The target was a YD repeat-containing protein from Xanthomonadaceae.

Target sequence: MTRILYARDEAGNEHRVIQRLEAAGGEDAHGGARMVYTLEDGSPVRRVDSETFQIVSTGAYISAVEA

Starting minibinder sequence: PNFAELAKKNPKLQDYLFGLWDFLQDGGGSVIQFIKKFFSAFIDSLIKKEDPDAEGVSKEDLEELKKEFEKDPKAVLEEFKKAQ

A model of the two together, with the target as the first chain:
């Protein structure tokens, strides 16, 4: 399952975050289900809390935008 | 056992519940069976690994949470969200 969420950085730039719910790890089925977040370009994103995420490569924090 | 408190003790569980809440808001009833399957698999993974990530949360608590989620995933997610 896949959905798109929108998040805004401190400068006001909007980012589209791809949220995916996967049944397996994708390589070897080491784990059960996973929740995976990336930017549109595939850059990894981690969830910090209910509204906050972090772009792993830069360390920048982005906040979910409720439309 | 209070499920919101279980989530506070296990960041992976907390993050996963946030994600399932997001999917429920978008899909409503149409995603319920997917959410049940994904959550059960996620909990089974936590129980099987017995990792530091499950610190402070017993196997019995996780199995009880899995059973309650299968009964009424909406109610569990709503209770979790309200406790935030």
């Amino acid at each position: 399952m896949t959905r798109i969420l929108y998040a805004r950085d401190e400068a006001g730039n909007e980012h589209r975050v791809i949220q995916r719910l996967e049944a397996a790890g994708g390589e070897d089925a080491h784990g059960g289900a996973r929740m995976v977040y990336t930017l549109e370009d595939g850059s990894p994103v981690r969830r910090v809390d209910s509204e906050t995420f972090q772009i792993v490569s830069t360390g920048a924090y982005i906040s979910a935008v409720e439309a | 056992p209070n499920f919101a408190e279980l989530a506070k003790k296990n960041p992976k569980l907390q993050d996963y519940l946030f994600g399932l809440w997001d999917f429920l808001q978008d899909g409503g009833g149409s995603v319920i069976q997917f959410i049940k399957k994904f959550f059960s698999a996620f909990i089974d993974s936590l129980i099987k690994k017995e990792d530091p990530d499950a610190e402070g949360v017993s196997k019995e608590d996780l199995e009880e949470l899995k059973k309650e989620f299968e009964k009424d995933p909406k109610a569990v997610l709503e209770e979790f969200k309200k406790a935030q």

All structures here were generated by computation, and every effect on binding was predicted from them, not measured.

## Design 1: Lys81Met

Lys81, in helix 5 of the binder, had no stable contact with the target. With methionine there, the design ranked better than the start and became the parent for the next mutation. Met81 made no stable contact either, although binder Ala41 now rested against target Gly32. Any benefit was probably indirect, and the contacts did not show how it arose.

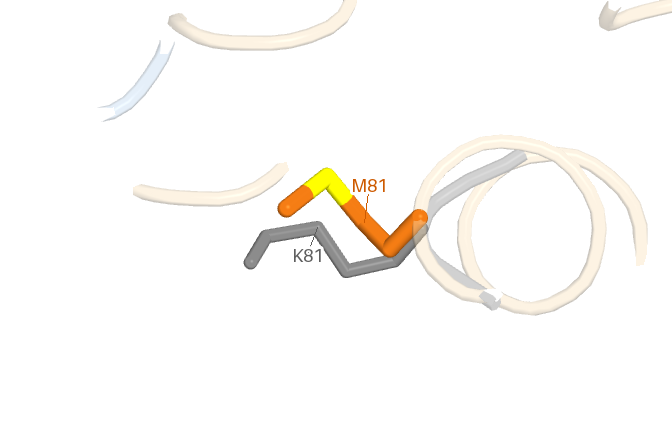
Lys81Met, with the old side chain gray and the new one orange; target residues, blue in the close-ups, are too distant to appear here. Here and below, any dashes link polar atoms that lie close in one sampled model; the text follows the consensus of the predictions, so the two can differ.

## Design 2: Phe18Tyr

Phe18, in binder helix 2, lay against target Arg47, Asp49 and Ser50. Changing it to tyrosine left computed binding about the same, and the parent was kept. Tyr18 met the same residues, so the added hydroxyl apparently offered little, even among these polar neighbours.

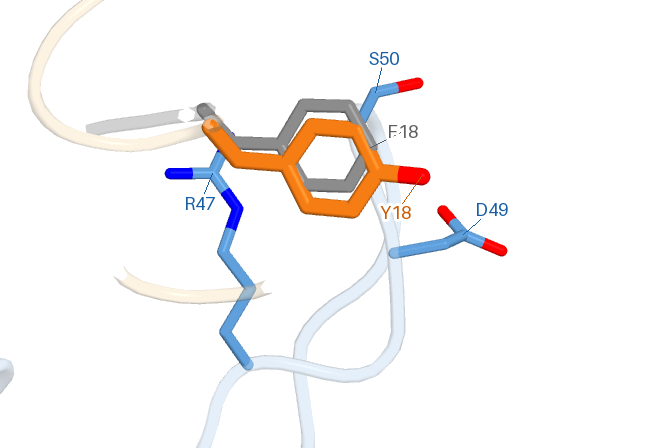
Phe18Tyr beside target Arg47, Asp49 and Ser50.

## Design 3: Gly29Asp

Aspartate replaced Gly29, a residue of binder helix 3 with no lasting target contact. The design ranked level with the parent and was set aside. Asp29 also stayed clear of the target, which may explain why a new side chain and a negative charge mattered so little.

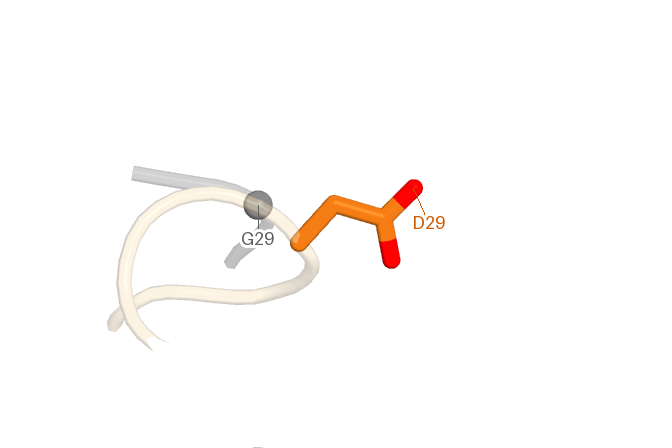
Gly29Asp, with no target residue near enough to be drawn.

## Design 4: Asp15Gly

This mutation removed the side chain of Asp15 in binder helix 2, which only grazed target Arg47. The modelled interaction got far weaker, and the parent stayed. Gly15 had marginal contact with target Tyr37 and Arg47, while binder Asp22 lost its packing against target Arg3, and binder Ala41 against target Gly32. Glycine's flexible backbone tends to destabilize helices, so it may have loosened a helix that carried much of the interface.

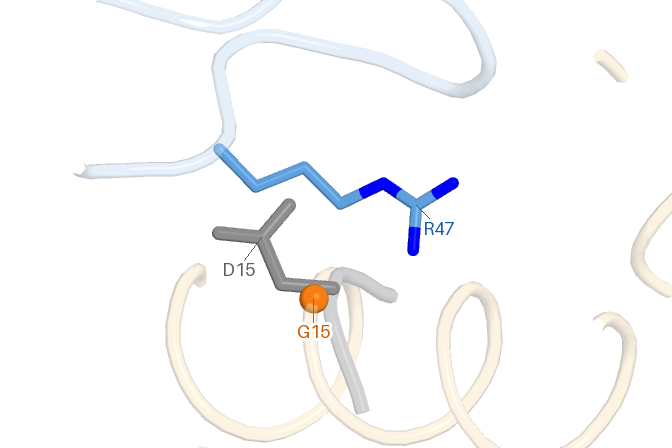
Asp15Gly, shown with target Arg47.

## Design 5: Phe38Ile, Phe42Leu and Ser45Asn

Three residues of binder helix 3 changed together. Phe38 had covered target Met1, Leu21, Glu22, Ala23 and Ala33, Phe42 had brushed target Ala33, and Ser45 had hydrogen-bonded to the backbone of target Gly31. The design came out far behind in the prediction and was dropped. The binder could no longer be placed reliably, leaving no new contacts to interpret. Losing the broad ring of Phe38 was a plausible cause, but the three effects could not be separated.

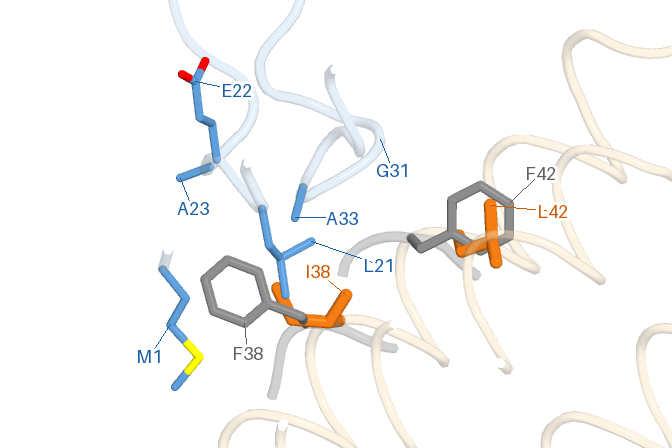
Phe38Ile and Phe42Leu with target Met1, Leu21, Glu22, Ala23, Gly31 and Ala33.

## Design 6: Phe18Trp

Binder Phe18, still against target Arg47, Asp49 and Ser50, was enlarged to tryptophan. The ranking hardly moved, so phenylalanine remained. Trp18 kept those partners and added none, suggesting that this polar patch had room for a larger ring but little more to offer it.

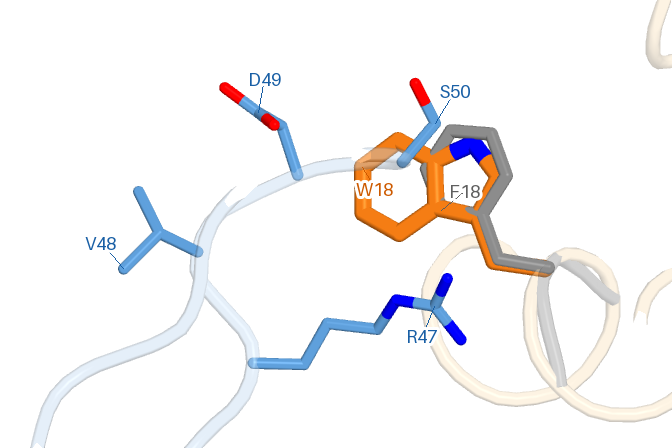
Phe18Trp next to target Arg47, Val48, Asp49 and Ser50.

## Design 7: Phe34Thr, Ile35Leu and Ala41Met

These mutations all fell in binder helix 3, where Phe34 had touched target Met1, Ile35 had lacked a steady partner, and Ala41 had sat against target Gly32. Computed binding went up, and all three were carried into the new parent.

Thr34 still met target Met1, and Leu35 lightly touched target Met1 and Leu21. Met41 spread across target Ala23, Gly32 and Ala33, while binder Phe38 lost contact with target Met1. A long, flexible, nonpolar side chain suits a surface of such small residues, so Met41 may have helped, though none of these mutations was tested alone.

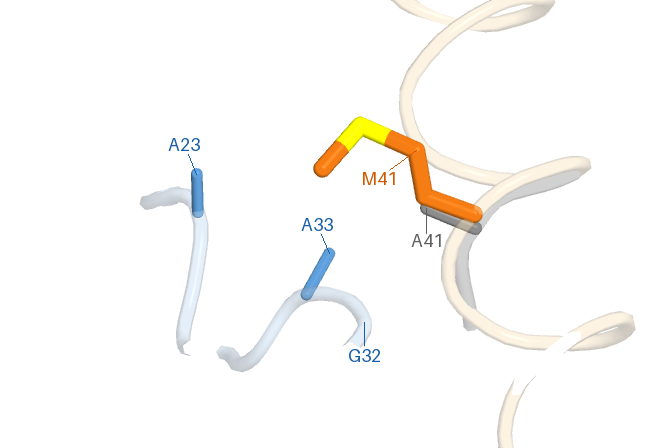
Ala41Met with target Ala23, Gly32 and Ala33.

## Design 8: Phe38Tyr

In the new parent, binder Phe38 rested on target Leu21, Glu22 and Ala33. Tyrosine at this position came out neither ahead nor behind in the prediction and was not kept. Tyr38 held those contacts and also reached target Ala23. The ring common to both residues probably did most of the work.

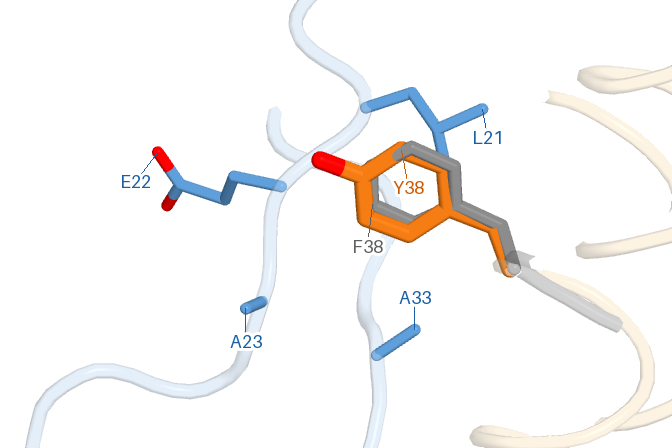
Phe38Tyr against target Leu21, Glu22, Ala23 and Ala33.

## Design 9: Asp26Glu

Asp26, in binder helix 2, formed a salt bridge with target Arg3 and was lengthened to glutamate. The modelled interaction was about as strong as before, and the parent stood. Glu26 preserved the bridge and also packed against the arginine. Either acid could evidently reach the positive charge, with no clear benefit from the extra packing.

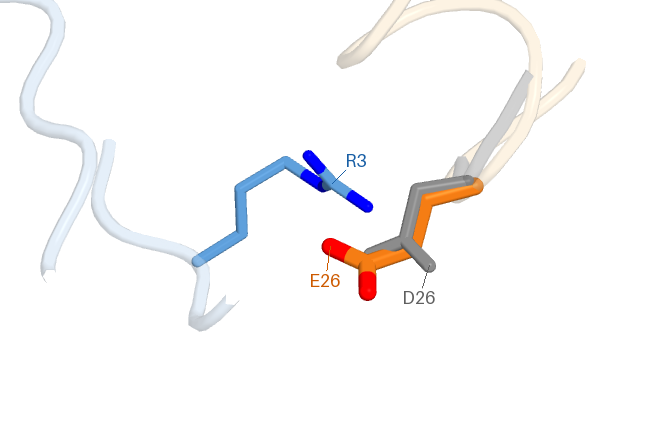
Asp26Glu alongside target Arg3.

## Design 10: Asp22Glu

One helical turn away, binder Asp22 leaned on target Arg3, hydrogen-bonded to target Gln19 and formed a salt bridge with target Arg47. The glutamate version ranked about the same, so aspartate stayed. Glu22 bridged to both arginines and kept the hydrogen bond, but binder Phe18 lost its contact with target Asp49. These changes may have cancelled out, or the added bridge may have been worth little, as is common for charges near water.

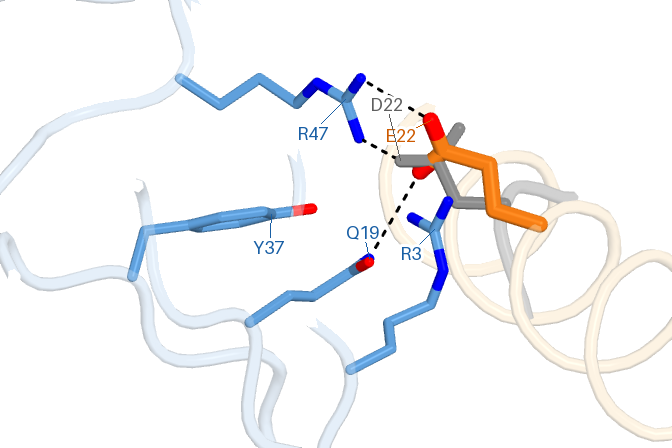
Asp22Glu among target Arg3, Gln19, Tyr37 and Arg47.

## Design 11: Phe23Lys

Lysine replaced Phe23 of binder helix 2, whose ring had nestled among target Met1, Thr2, Arg3, Gln19, Leu21 and Met35. Computed binding fell sharply, and the mutation was discarded. No dependable bound arrangement emerged. The likely problem was exchanging a broad hydrophobic ring for a positive charge, which would be costly to bury against methionine and leucine and could be repelled by target Arg3.

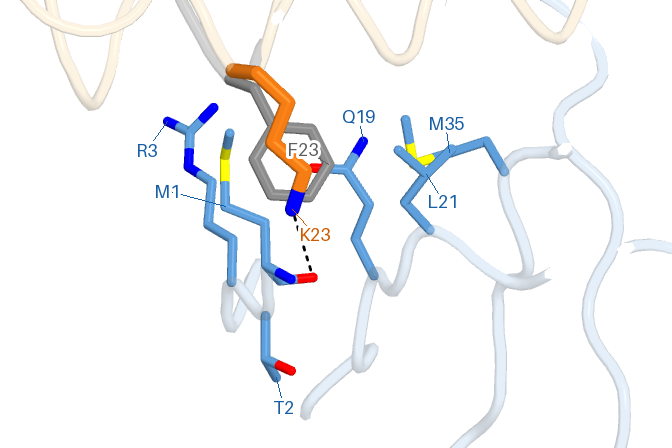
Phe23Lys with target Met1, Thr2, Arg3, Gln19, Leu21 and Met35.

## Design 12: Tyr16Met

Tyr16, in binder helix 2, lay across target Leu21, Ala33, Arg34 and Met35. With methionine in its place, the design came out ahead in the prediction and became the parent. Met16 kept these contacts except the one with Ala33. Binder Leu20 now packed against target Met35, and binder Leu35 against target Met1, while the salt bridge from binder Asp26 to target Arg3 disappeared. The slimmer, more flexible side chain may have let the hydrophobic faces fit together better, outweighing the lost bridge.

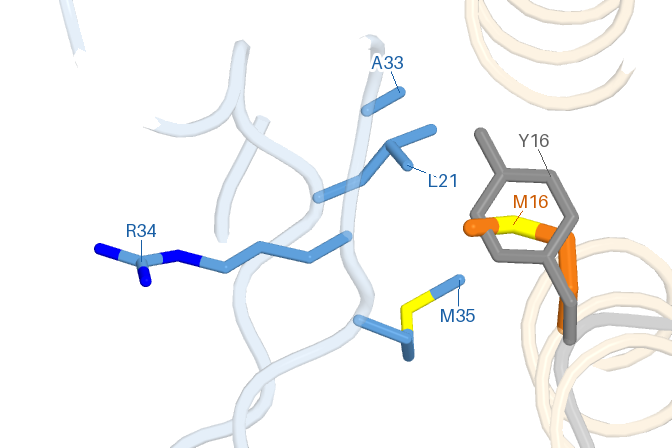
Tyr16Met beside target Leu21, Ala33, Arg34 and Met35.

## Design 13: Phe18Tyr

Tyrosine was tried again at binder Phe18, which still touched target Arg47, Asp49 and Ser50 in the Met16 parent. The two designs ranked alike, and the parent was retained. Tyr18 had the same partners as phenylalanine, again suggesting that this patch made little distinction between aromatic rings.

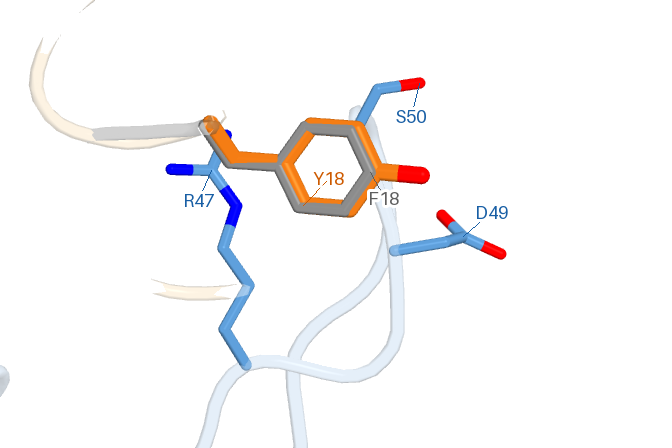
Phe18Tyr, shown with target Arg47, Asp49 and Ser50.

## Design 14: Leu35Phe

Leu35, in binder helix 3 and now in contact with target Met1, was changed to phenylalanine. The design ranked far worse, and leucine was kept. Phe35 still touched target Met1. Binder Asp15 gained packing against target Arg47, and binder Asp26 regained both packing and a salt bridge with target Arg3. These added contacts did not explain the drop. Possibly the bulkier, rigid ring disturbed the fit of the binder's helices against each other or against the target.

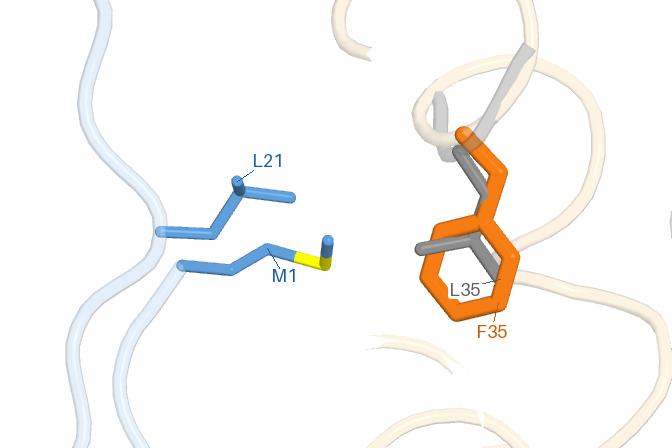
Leu35Phe near target Met1 and Leu21.

## Design 15: Phe38Tyr

Binder Phe38, lying on target Leu21, Glu22 and Ala33, was changed to tyrosine again, this time alongside binder Met16. Computed binding was essentially unchanged, and the mutation was not carried forward. Tyr38 once more added target Ala23, while binder Leu35 lost its packing against target Met1. The hydroxyl seemed to be tolerated without bringing a net gain.

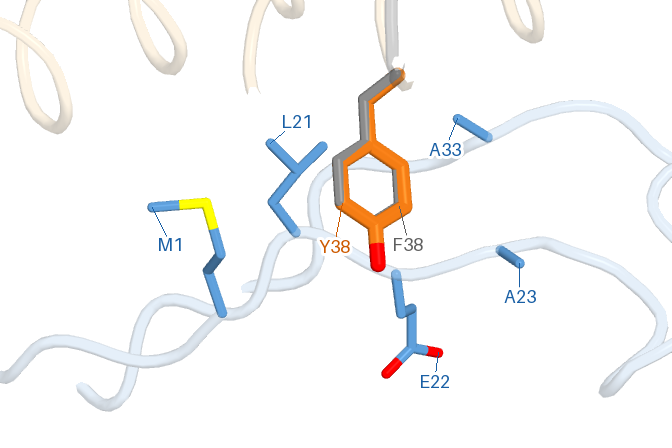
Phe38Tyr with target Leu21, Glu22, Ala23 and Ala33.

## Design 16: Asp15Asn

Asparagine replaced binder Asp15, which made only glancing contact with target Met35, Tyr37 and Arg47. The modelled interaction held about steady, so the parent remained. Asn15 hydrogen-bonded to the backbone of target Met35, and binder Asp22 lost its packing against target Arg3. The negative charge at position 15 thus looked dispensable, supporting the idea that the earlier glycine had done harm through its flexibility or its lack of a side chain.

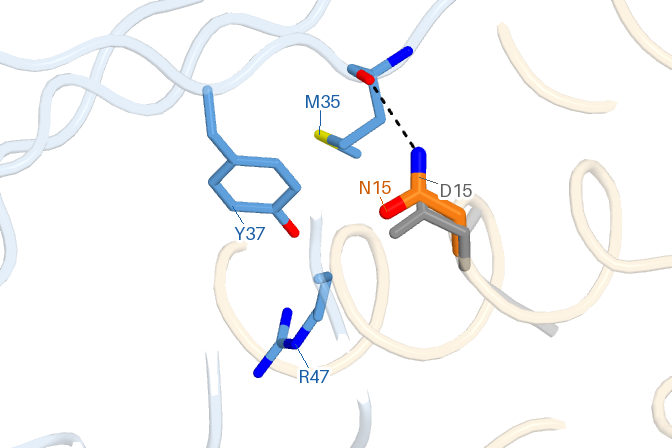
Asp15Asn next to target Met35, Tyr37 and Arg47.

## The best design

Design 12 was the best overall and ranked far better than the start. It carried Tyr16Met, Phe34Thr, Ile35Leu, Ala41Met and Lys81Met, and its interface was predicted with confidence.

Final sequence: PNFAELAKKNPKLQDMLFGLWDFLQDGGGSVIQTLKKFFSMFIDSLIKKEDPDAEGVSKEDLEELKKEFEKDPKAVLEEFMKAQ

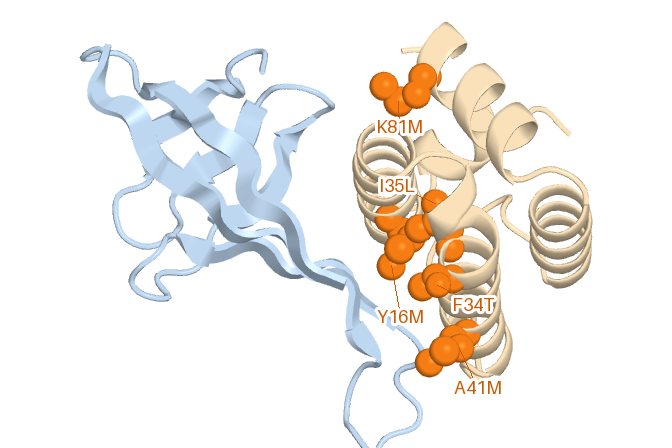
The whole final complex, with the target pale blue, the binder pale orange and the side chains that differ from the start as orange spheres.

## What the predictions favored

The predictions favored a hydrophobic face, built from binder helices 2 and 3, over target Met1, Leu21 and Met35. On helix 2, Phe23 reached across this patch with Leu20 beside it, and flexible methionine did better than tyrosine at position 16. On helix 3, Val31, Thr34 and Leu35 gathered around target Met1, either phenylalanine or tyrosine served at position 38, and Met41 extended the face over target Ala23 and Gly32. The gain from Thr34, Leu35 and Met41 was established only for the set, and that from binder Met81 came without steady target contact.

At the polar side of the site, either acid at binder position 22 paired with target Arg47 and Gln19, and all the aromatic residues tried at binder position 18 ranked alike. Extra polar contacts did not by themselves raise computed binding, and the best design did without the salt bridge from binder Asp26.

The predictions argued against lysine at binder position 23, glycine at 15, phenylalanine at 35, and the combination of Phe38Ile, Phe42Leu and Ser45Asn. Overall, they appeared to favor well-fitted nonpolar side chains on stable helices over larger rings or additional salt bridges.